The target is a type II toxin-antitoxin system mRNA interferase toxin of the RelE/StbE family, from Gammaproteobacteria.

Target sequence: MRVRWLALALRDLEGITDYIAQDSPGAALRMADRIELCVQGLERHPEQGRAGRVSSTRELVVTSTPYLVVYRLNTQSVDILRVLHGAQQWPPGGS

Starting binder sequence: LGNYTPAQRRRLKELIEENMRRLAPDTPEEEIERRSAALSEDPPATREALSEKLERLFPAEEPGGVMRFLQFYYAFLEGDKQLRAE

Predicted complex (target, then binder):
Amino acid sequence: MRVRWLALALRDLEGITDYIAQDSPGAALRMADRIELCVQGLERHPEQGRAGRVSSTRELVVTSTPYLVVYRLNTQSVDILRVLHGAQQWPPGGS
Amino acid sequence: LGNYTPAQRRRLKELIEENMRRLAPDTPEEEIERRSAALSEDPPATREALSEKLERLFPAEEPGGVMRFLQFYYAFLEGDKQLRAE
Repeated sequence: MRVRWLALALRDLEGITDYIAQDSPGAALRMADRIELCVQGLERHPEQGRAGRVSSTRELVVTSTPYLVVYRLNTQSVDILRVLHGAQQWPPGGS
Repeated sequence: LGNYTPAQRRRLKELIEENMRRLAPDTPEEEIERRSAALSEDPPATREALSEKLERLFPAEEPGGVMRFLQFYYAFLEGDKQLRAE
């Protein structure tokens, strides 16, 4: 299956890396690489994440990080929907 | 960002290249040189313009595109900061 980064997930990743880059651009890129490698693992093992809090989604914990990837399986692709800090509220507006 | 003289654009190219060699040492030298030239010849004036240009150069659907985008993004921003400190 092909991995596709949707626009909101790219924005999420940019926000994460911008936050870390305040201290070190190198550390930001190392974190981004870790996240990307986890996401690329979904190409071969698309069902490795857990059933997501939002219907029809799955969630993959990025190992050794506080980050969570929210994704969806389609017939031809794995769509990366969001990249969230584990403390962030998800889904939005859900109480 | 923005408002670079021709001399500053030449220096910016060198700084982006140096930053890429440090931040992403596995990048082929030819790609470093080619992309640094593209970024310095018509340099973006805002972070949004930088992001838009890099999204075109490194589409997210291409293998490695997300990482190349981020690598050049920070290489450019660090280059601008370094140039202004000189």

Every structure and binding outcome here comes from computer prediction, not from measurement.

## Design 1: R47K+E55F

In the binder's third helix, R47 grazes target D18, and E55 sits near the like charge of target E14. What happens with lysine and phenylalanine in their places?

Result: The pair is predicted to weaken binding greatly, so the starting design remains the current lead. K47 still only grazes D18, and F55 rests on target A7 and L10. Binder L23 loses target P25 and L29, so the binder may have shifted at a cost that outweighs removing the repulsion.

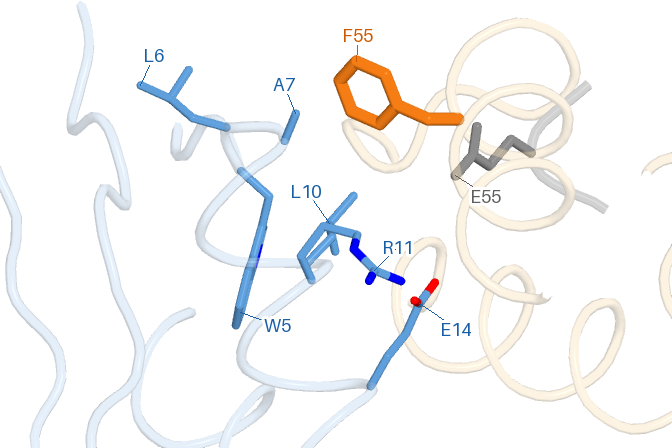
E55F near target A7, L10 and E14, with the old side chain gray, the new one orange and target residues blue. In every panel, a dashed line is a polar contact in that particular model; the text goes by what most predictions agree on, which may be fewer bonds.

## Design 2: E78W

E78, in the binder's fourth helix, lies against target P25. Aromatic rings often stack on proline, so how does tryptophan fare?

Result: It ranks far lower and is dropped. The model cannot place the binder reliably, leaving no contacts to interpret. The large ring may not fit this edge of the interface.

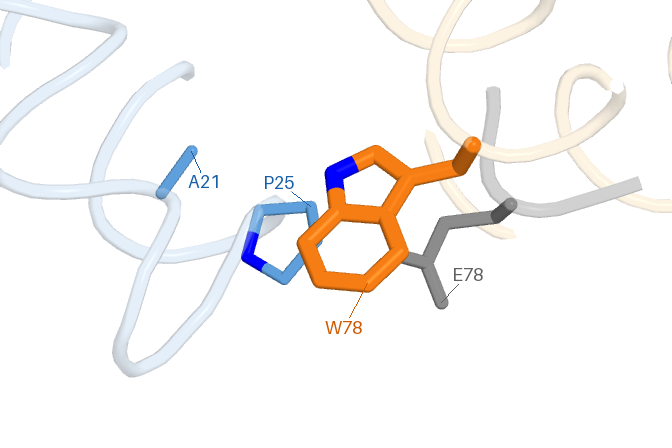
E78W with target A21 and P25.

## Design 3: L23V

L23, in the binder's first helix, touches target P25 and L29. What does the shorter valine do?

Result: L23V is predicted to impair binding severely and is not kept. No trustworthy bound structure emerges. Valine may lack the reach for this hydrophobic patch, and it is less comfortable in a helix.

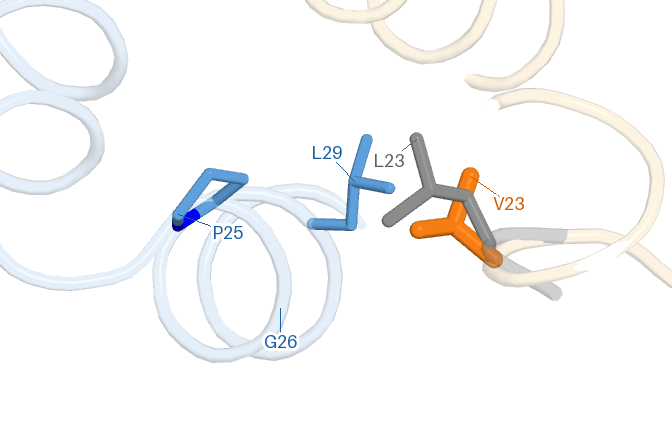
L23V with target P25, G26 and L29.

## Design 4: M67V

M67, in the binder's fourth helix, lies across target A32, D33 and E36. How does valine compare here?

Result: The design ranks much lower and is set aside. V67 holds only E36, and binder F69 loses target E14. Valine branches close to the backbone, which may disturb the helix or how it sits on the target.

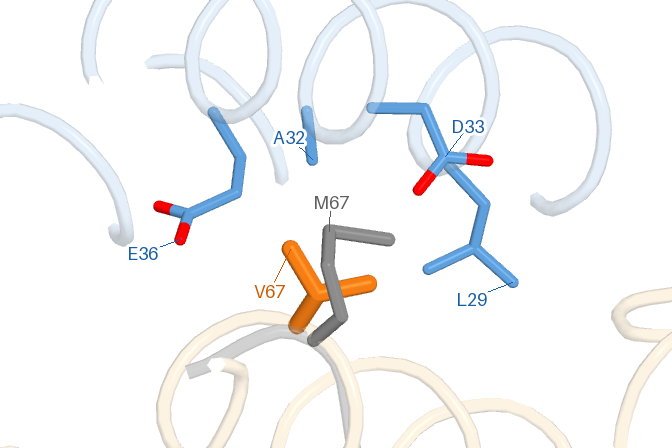
M67V with target A32, D33 and E36.

## Design 5: F69Y

Binder F69, on the same helix, rests against target E14. What comes of adding a hydroxyl to its ring?

Result: F69Y is predicted to strengthen binding and enters the current lead. Y69 only brushes E14 in this model, while binder E55 is no longer close to that like charge. Less repulsion and a more polar neighbor for E14 may help, though the contacts do not settle the cause.

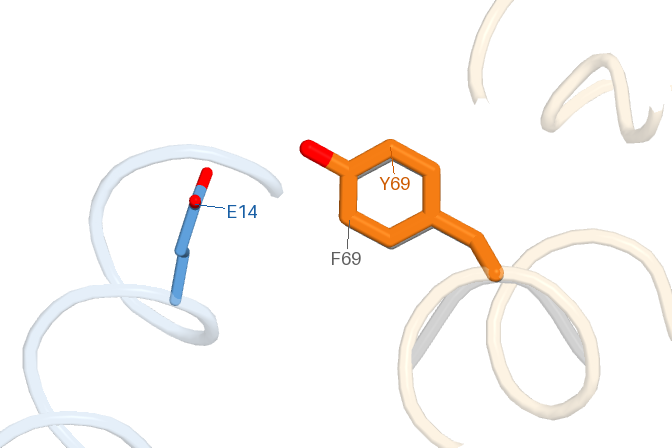
F69Y beside target E14.

## Design 6: Q71F+E78I

In the binder's fourth helix, Q71 touches target L29 and E78 touches target P25. How do hydrophobic side chains fare opposite these hydrophobic partners?

Result: The design ranks far below the current lead, and both mutations are discarded. Its placement on the target is too uncertain to show new contacts, and either change could be responsible.

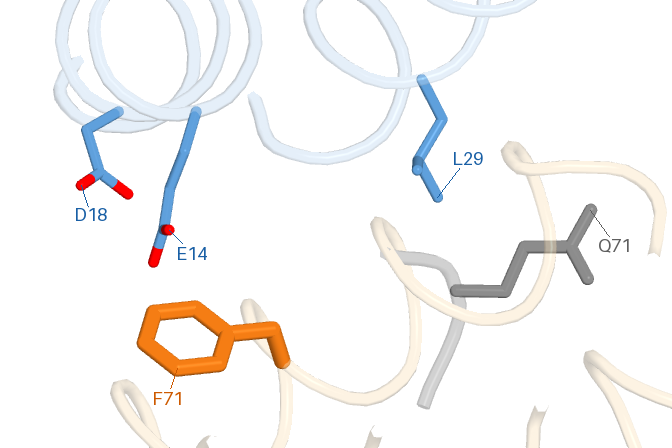
Q71F, laid onto the earlier design's pose, with target E14, D18 and L29.

## Design 7: S51K+Y74R

S51, in the binder's third helix, grazes target E14. Y74, in the fourth, hydrogen-bonds to target T17 and D18, including their backbone, and lies against T17, A21 and L29. What do positive charges do beside these acidic residues?

Result: Together they are predicted to weaken binding sharply, and neither is kept. K51 forms a salt bridge with E14, and R74 forms one with D18. Arginine keeps the backbone bond to T17 but loses the tyrosine's other hydrogen bonds and its packing on T17. That close fit may be worth more than the charge pairs, although Y74R is not tested alone.

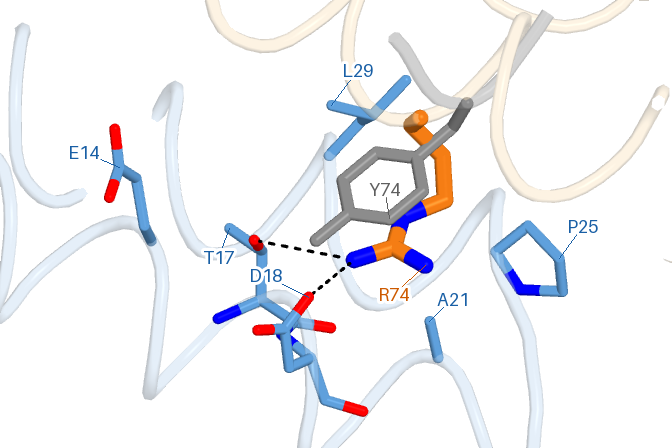
Y74R with target T17, D18, A21, P25 and L29.

## Design 8: L23Y+E78Y

Binder L23 and E78 both meet target P25, and L23 also reaches target L29. What happens when both become tyrosine?

Result: This design ranks much lower, leaving the current lead unchanged. Both tyrosines touch P25, and Y23 also touches target G26 and L29. However, binder Y74 loses L29 and its bond to the target's T17 backbone, suggesting that the added bulk nudges it out of position.

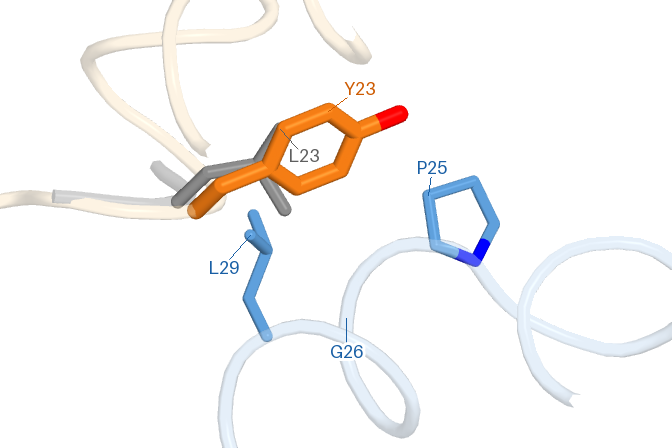
L23Y with target P25, G26 and L29.

## Design 9: T46S+V66I

T46, in a binder loop, has no lasting contact with the target. V66, in the fourth helix, sits on target W5 and L10. What follows from shortening one and lengthening the other?

Result: The pair is predicted to improve binding, and both join F69Y in the current lead. S46 makes no lasting contact either, I66 keeps W5 and L10, and binder M67 lets go of target E36. Isoleucine may fill the hydrophobic patch better, but the two mutations' contributions cannot be separated.

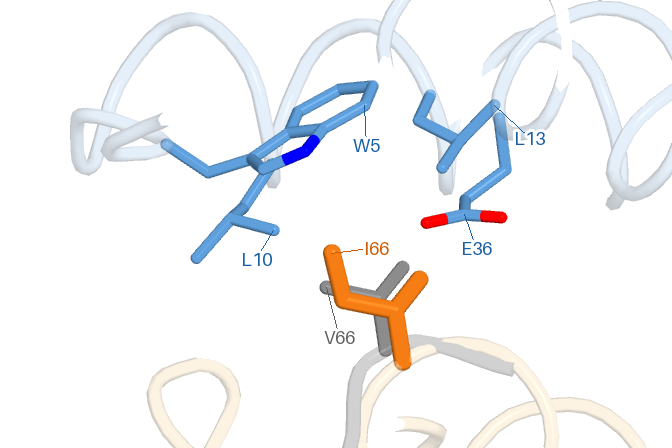
V66I with target W5, L10, L13 and E36.

## Design 10: Y73K

Y73, in the binder's fourth helix, makes only glancing contact with target E14 and D18. How does lysine do in its place?

Result: Y73K ranks higher and is added to the current lead. K73 forms salt bridges with both acids, and binder Y69 now rests against E14. The likely advantage is that lysine supplies a complementary charge while replacing a side chain that touched little.

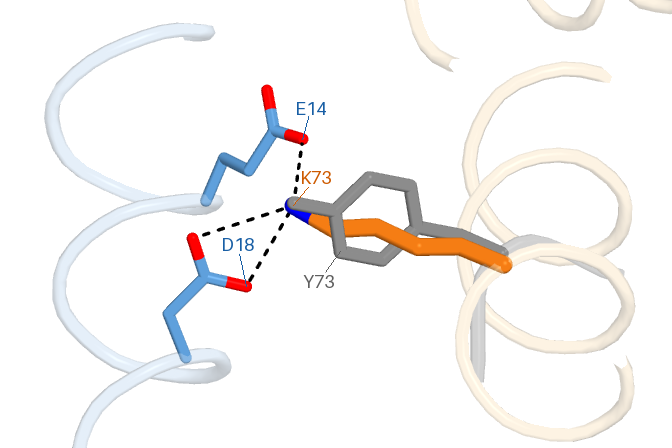
Y73K with target E14 and D18.

## Design 11: M67W

Binder M67 now touches target A32 and D33. What does a much larger side chain bring?

Result: Tryptophan is predicted to impair binding greatly and is rejected. W67 reaches target W5, L13, A32 and E36, hydrogen-bonding to E36, but binder I66 loses W5. The ring appears to intrude on its neighbor's site, so wider contact need not mean a better fit.

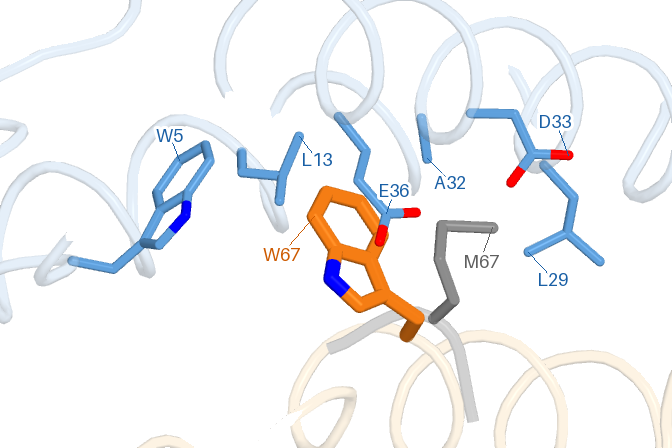
M67W with target W5, L13, A32 and E36.

## Design 12: M67A

Alanine removes most of the side chain that binder M67 lays on target A32 and D33. What is the effect?

Result: Predicted binding is essentially unchanged, and the current lead keeps methionine. A67 only skims target D33 and E36, so methionine's contacts seem to add little. Valine's poor showing therefore probably reflects its branched shape more than its smaller size, though it was tried on an earlier design.

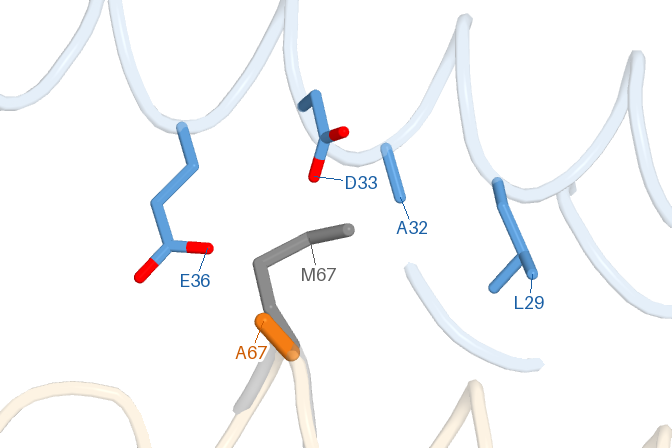
M67A with target A32, D33 and E36.

## Design 13: L70F

In the current lead, L70 of the binder's fourth helix lightly touches target L13, E14, T17, L29 and A32. How does phenylalanine fare in this space?

Result: It ranks about level with the current lead, which retains leucine. F70 sits more firmly on L13, E14 and T17, and binder M67 gains target L29. The site seems to have room for a ring, but the contacts do not explain the lack of benefit.

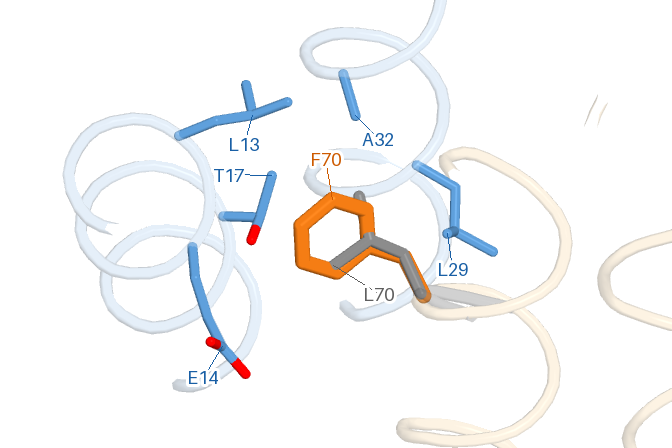
L70F with target L13, E14, T17, L29 and A32.

## Design 14: M67Q

Binder M67 rests on target A32 and the acidic D33. What about a polar side chain of similar length?

Result: Glutamine makes no appreciable difference to predicted binding and is not adopted. Like alanine, Q67 only brushes target D33 and E36. This supports the idea that the position needs mainly to suit the helix and avoid crowding.

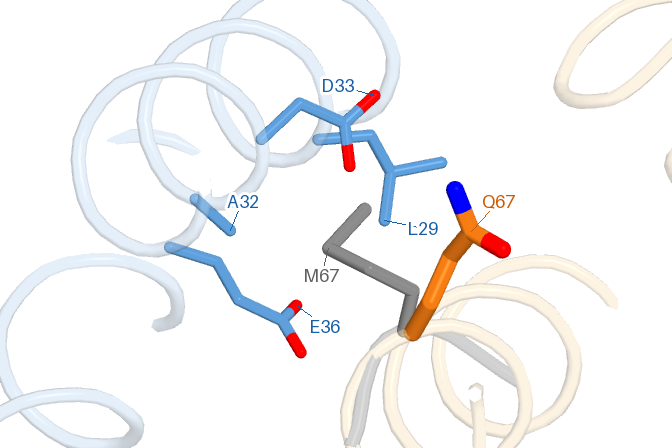
M67Q with target A32, D33 and E36.

## Design 15: I66S

Binder I66 covers target W5 and L10. What happens with a small, polar serine?

Result: I66S is predicted to weaken binding, so isoleucine stays. S66 hydrogen-bonds to target E36 but leaves W5 and L10, and A60 in the nearby binder loop also loses L10. The new bond probably cannot repay the lost hydrophobic packing.

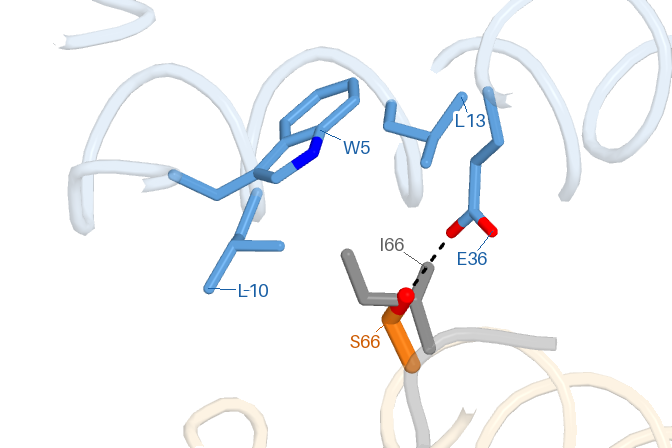
I66S with target W5, L10 and E36.

## Design 16: I66W+K73N

Binder I66 sits on target W5 and L10, while K73 pairs with target E14 and D18. How do a larger side chain at 66 and a neutral one at 73 compare?

Result: The design ranks far lower, and neither mutation is kept. W66 touches L10 and target L13 but not W5. N73 merely grazes D18, although binder R47 gains a salt bridge there. Losing W5 and losing lysine's salt bridges could each contribute.

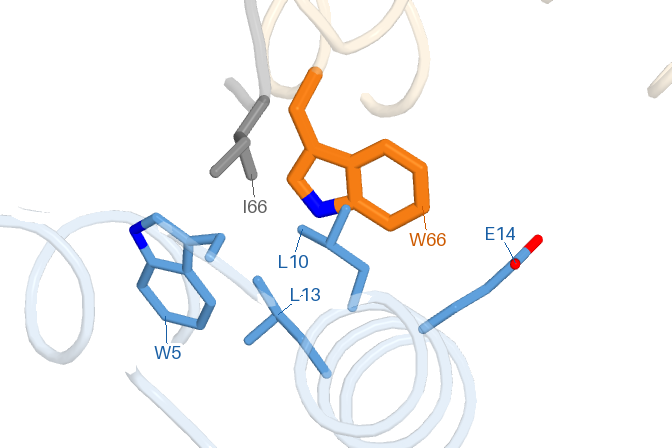
I66W with target W5, L10 and L13.

## The best design and what the target wants

The overall best is design 10, which carries T46S+V66I+F69Y+Y73K and ranks far higher than the starting binder, with a confidently predicted interface.

Its sequence is: LGNYTPAQRRRLKELIEENMRRLAPDTPEEEIERRSAALSEDPPASREALSEKLERLFPAEEPGGIMRYLQFKYAFLEGDKQLRAE

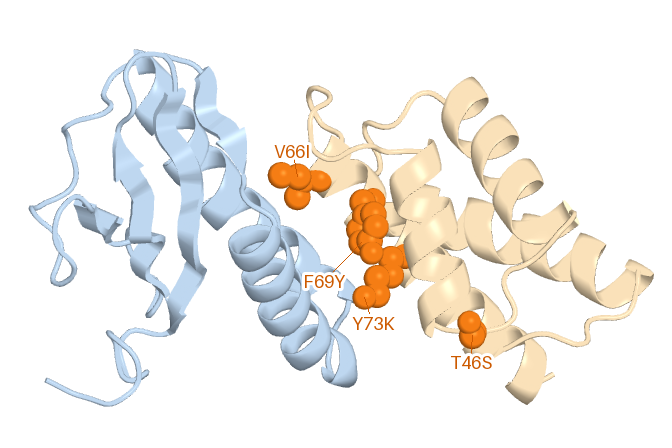
The whole final complex, with the target pale blue, the binder pale orange and side chains that differ from the start as orange spheres.

The predictions favor a binder whose fourth helix matches the target's alternating hydrophobic and acidic patches. At one end, target W5 and L10 suit a medium-sized hydrophobic residue such as isoleucine at binder position 66, with A60 alongside. In the middle, target E14 and D18 suit lysine at 73 and tyrosine at 69, which hydrogen-bonds to E14 in the final model. Binder Y74 appears worth preserving for its hydrogen bonds to target T17 and D18 and its fit against T17, A21 and L29.

At the other end, around target P25 and L29, the predictions favor keeping binder L23, Q71 and E78. Every design that changes them ranks far lower, although Q71 is never changed alone. Binder position 70 accepts leucine or phenylalanine, and 67 accepts methionine, alanine or glutamine.

The predictions argue against valine or tryptophan at binder position 67, serine at 66, valine at 23 and added bulk around target P25. More broadly, they disfavor new contacts that come at the expense of the existing hold on target W5, T17, P25 or L29.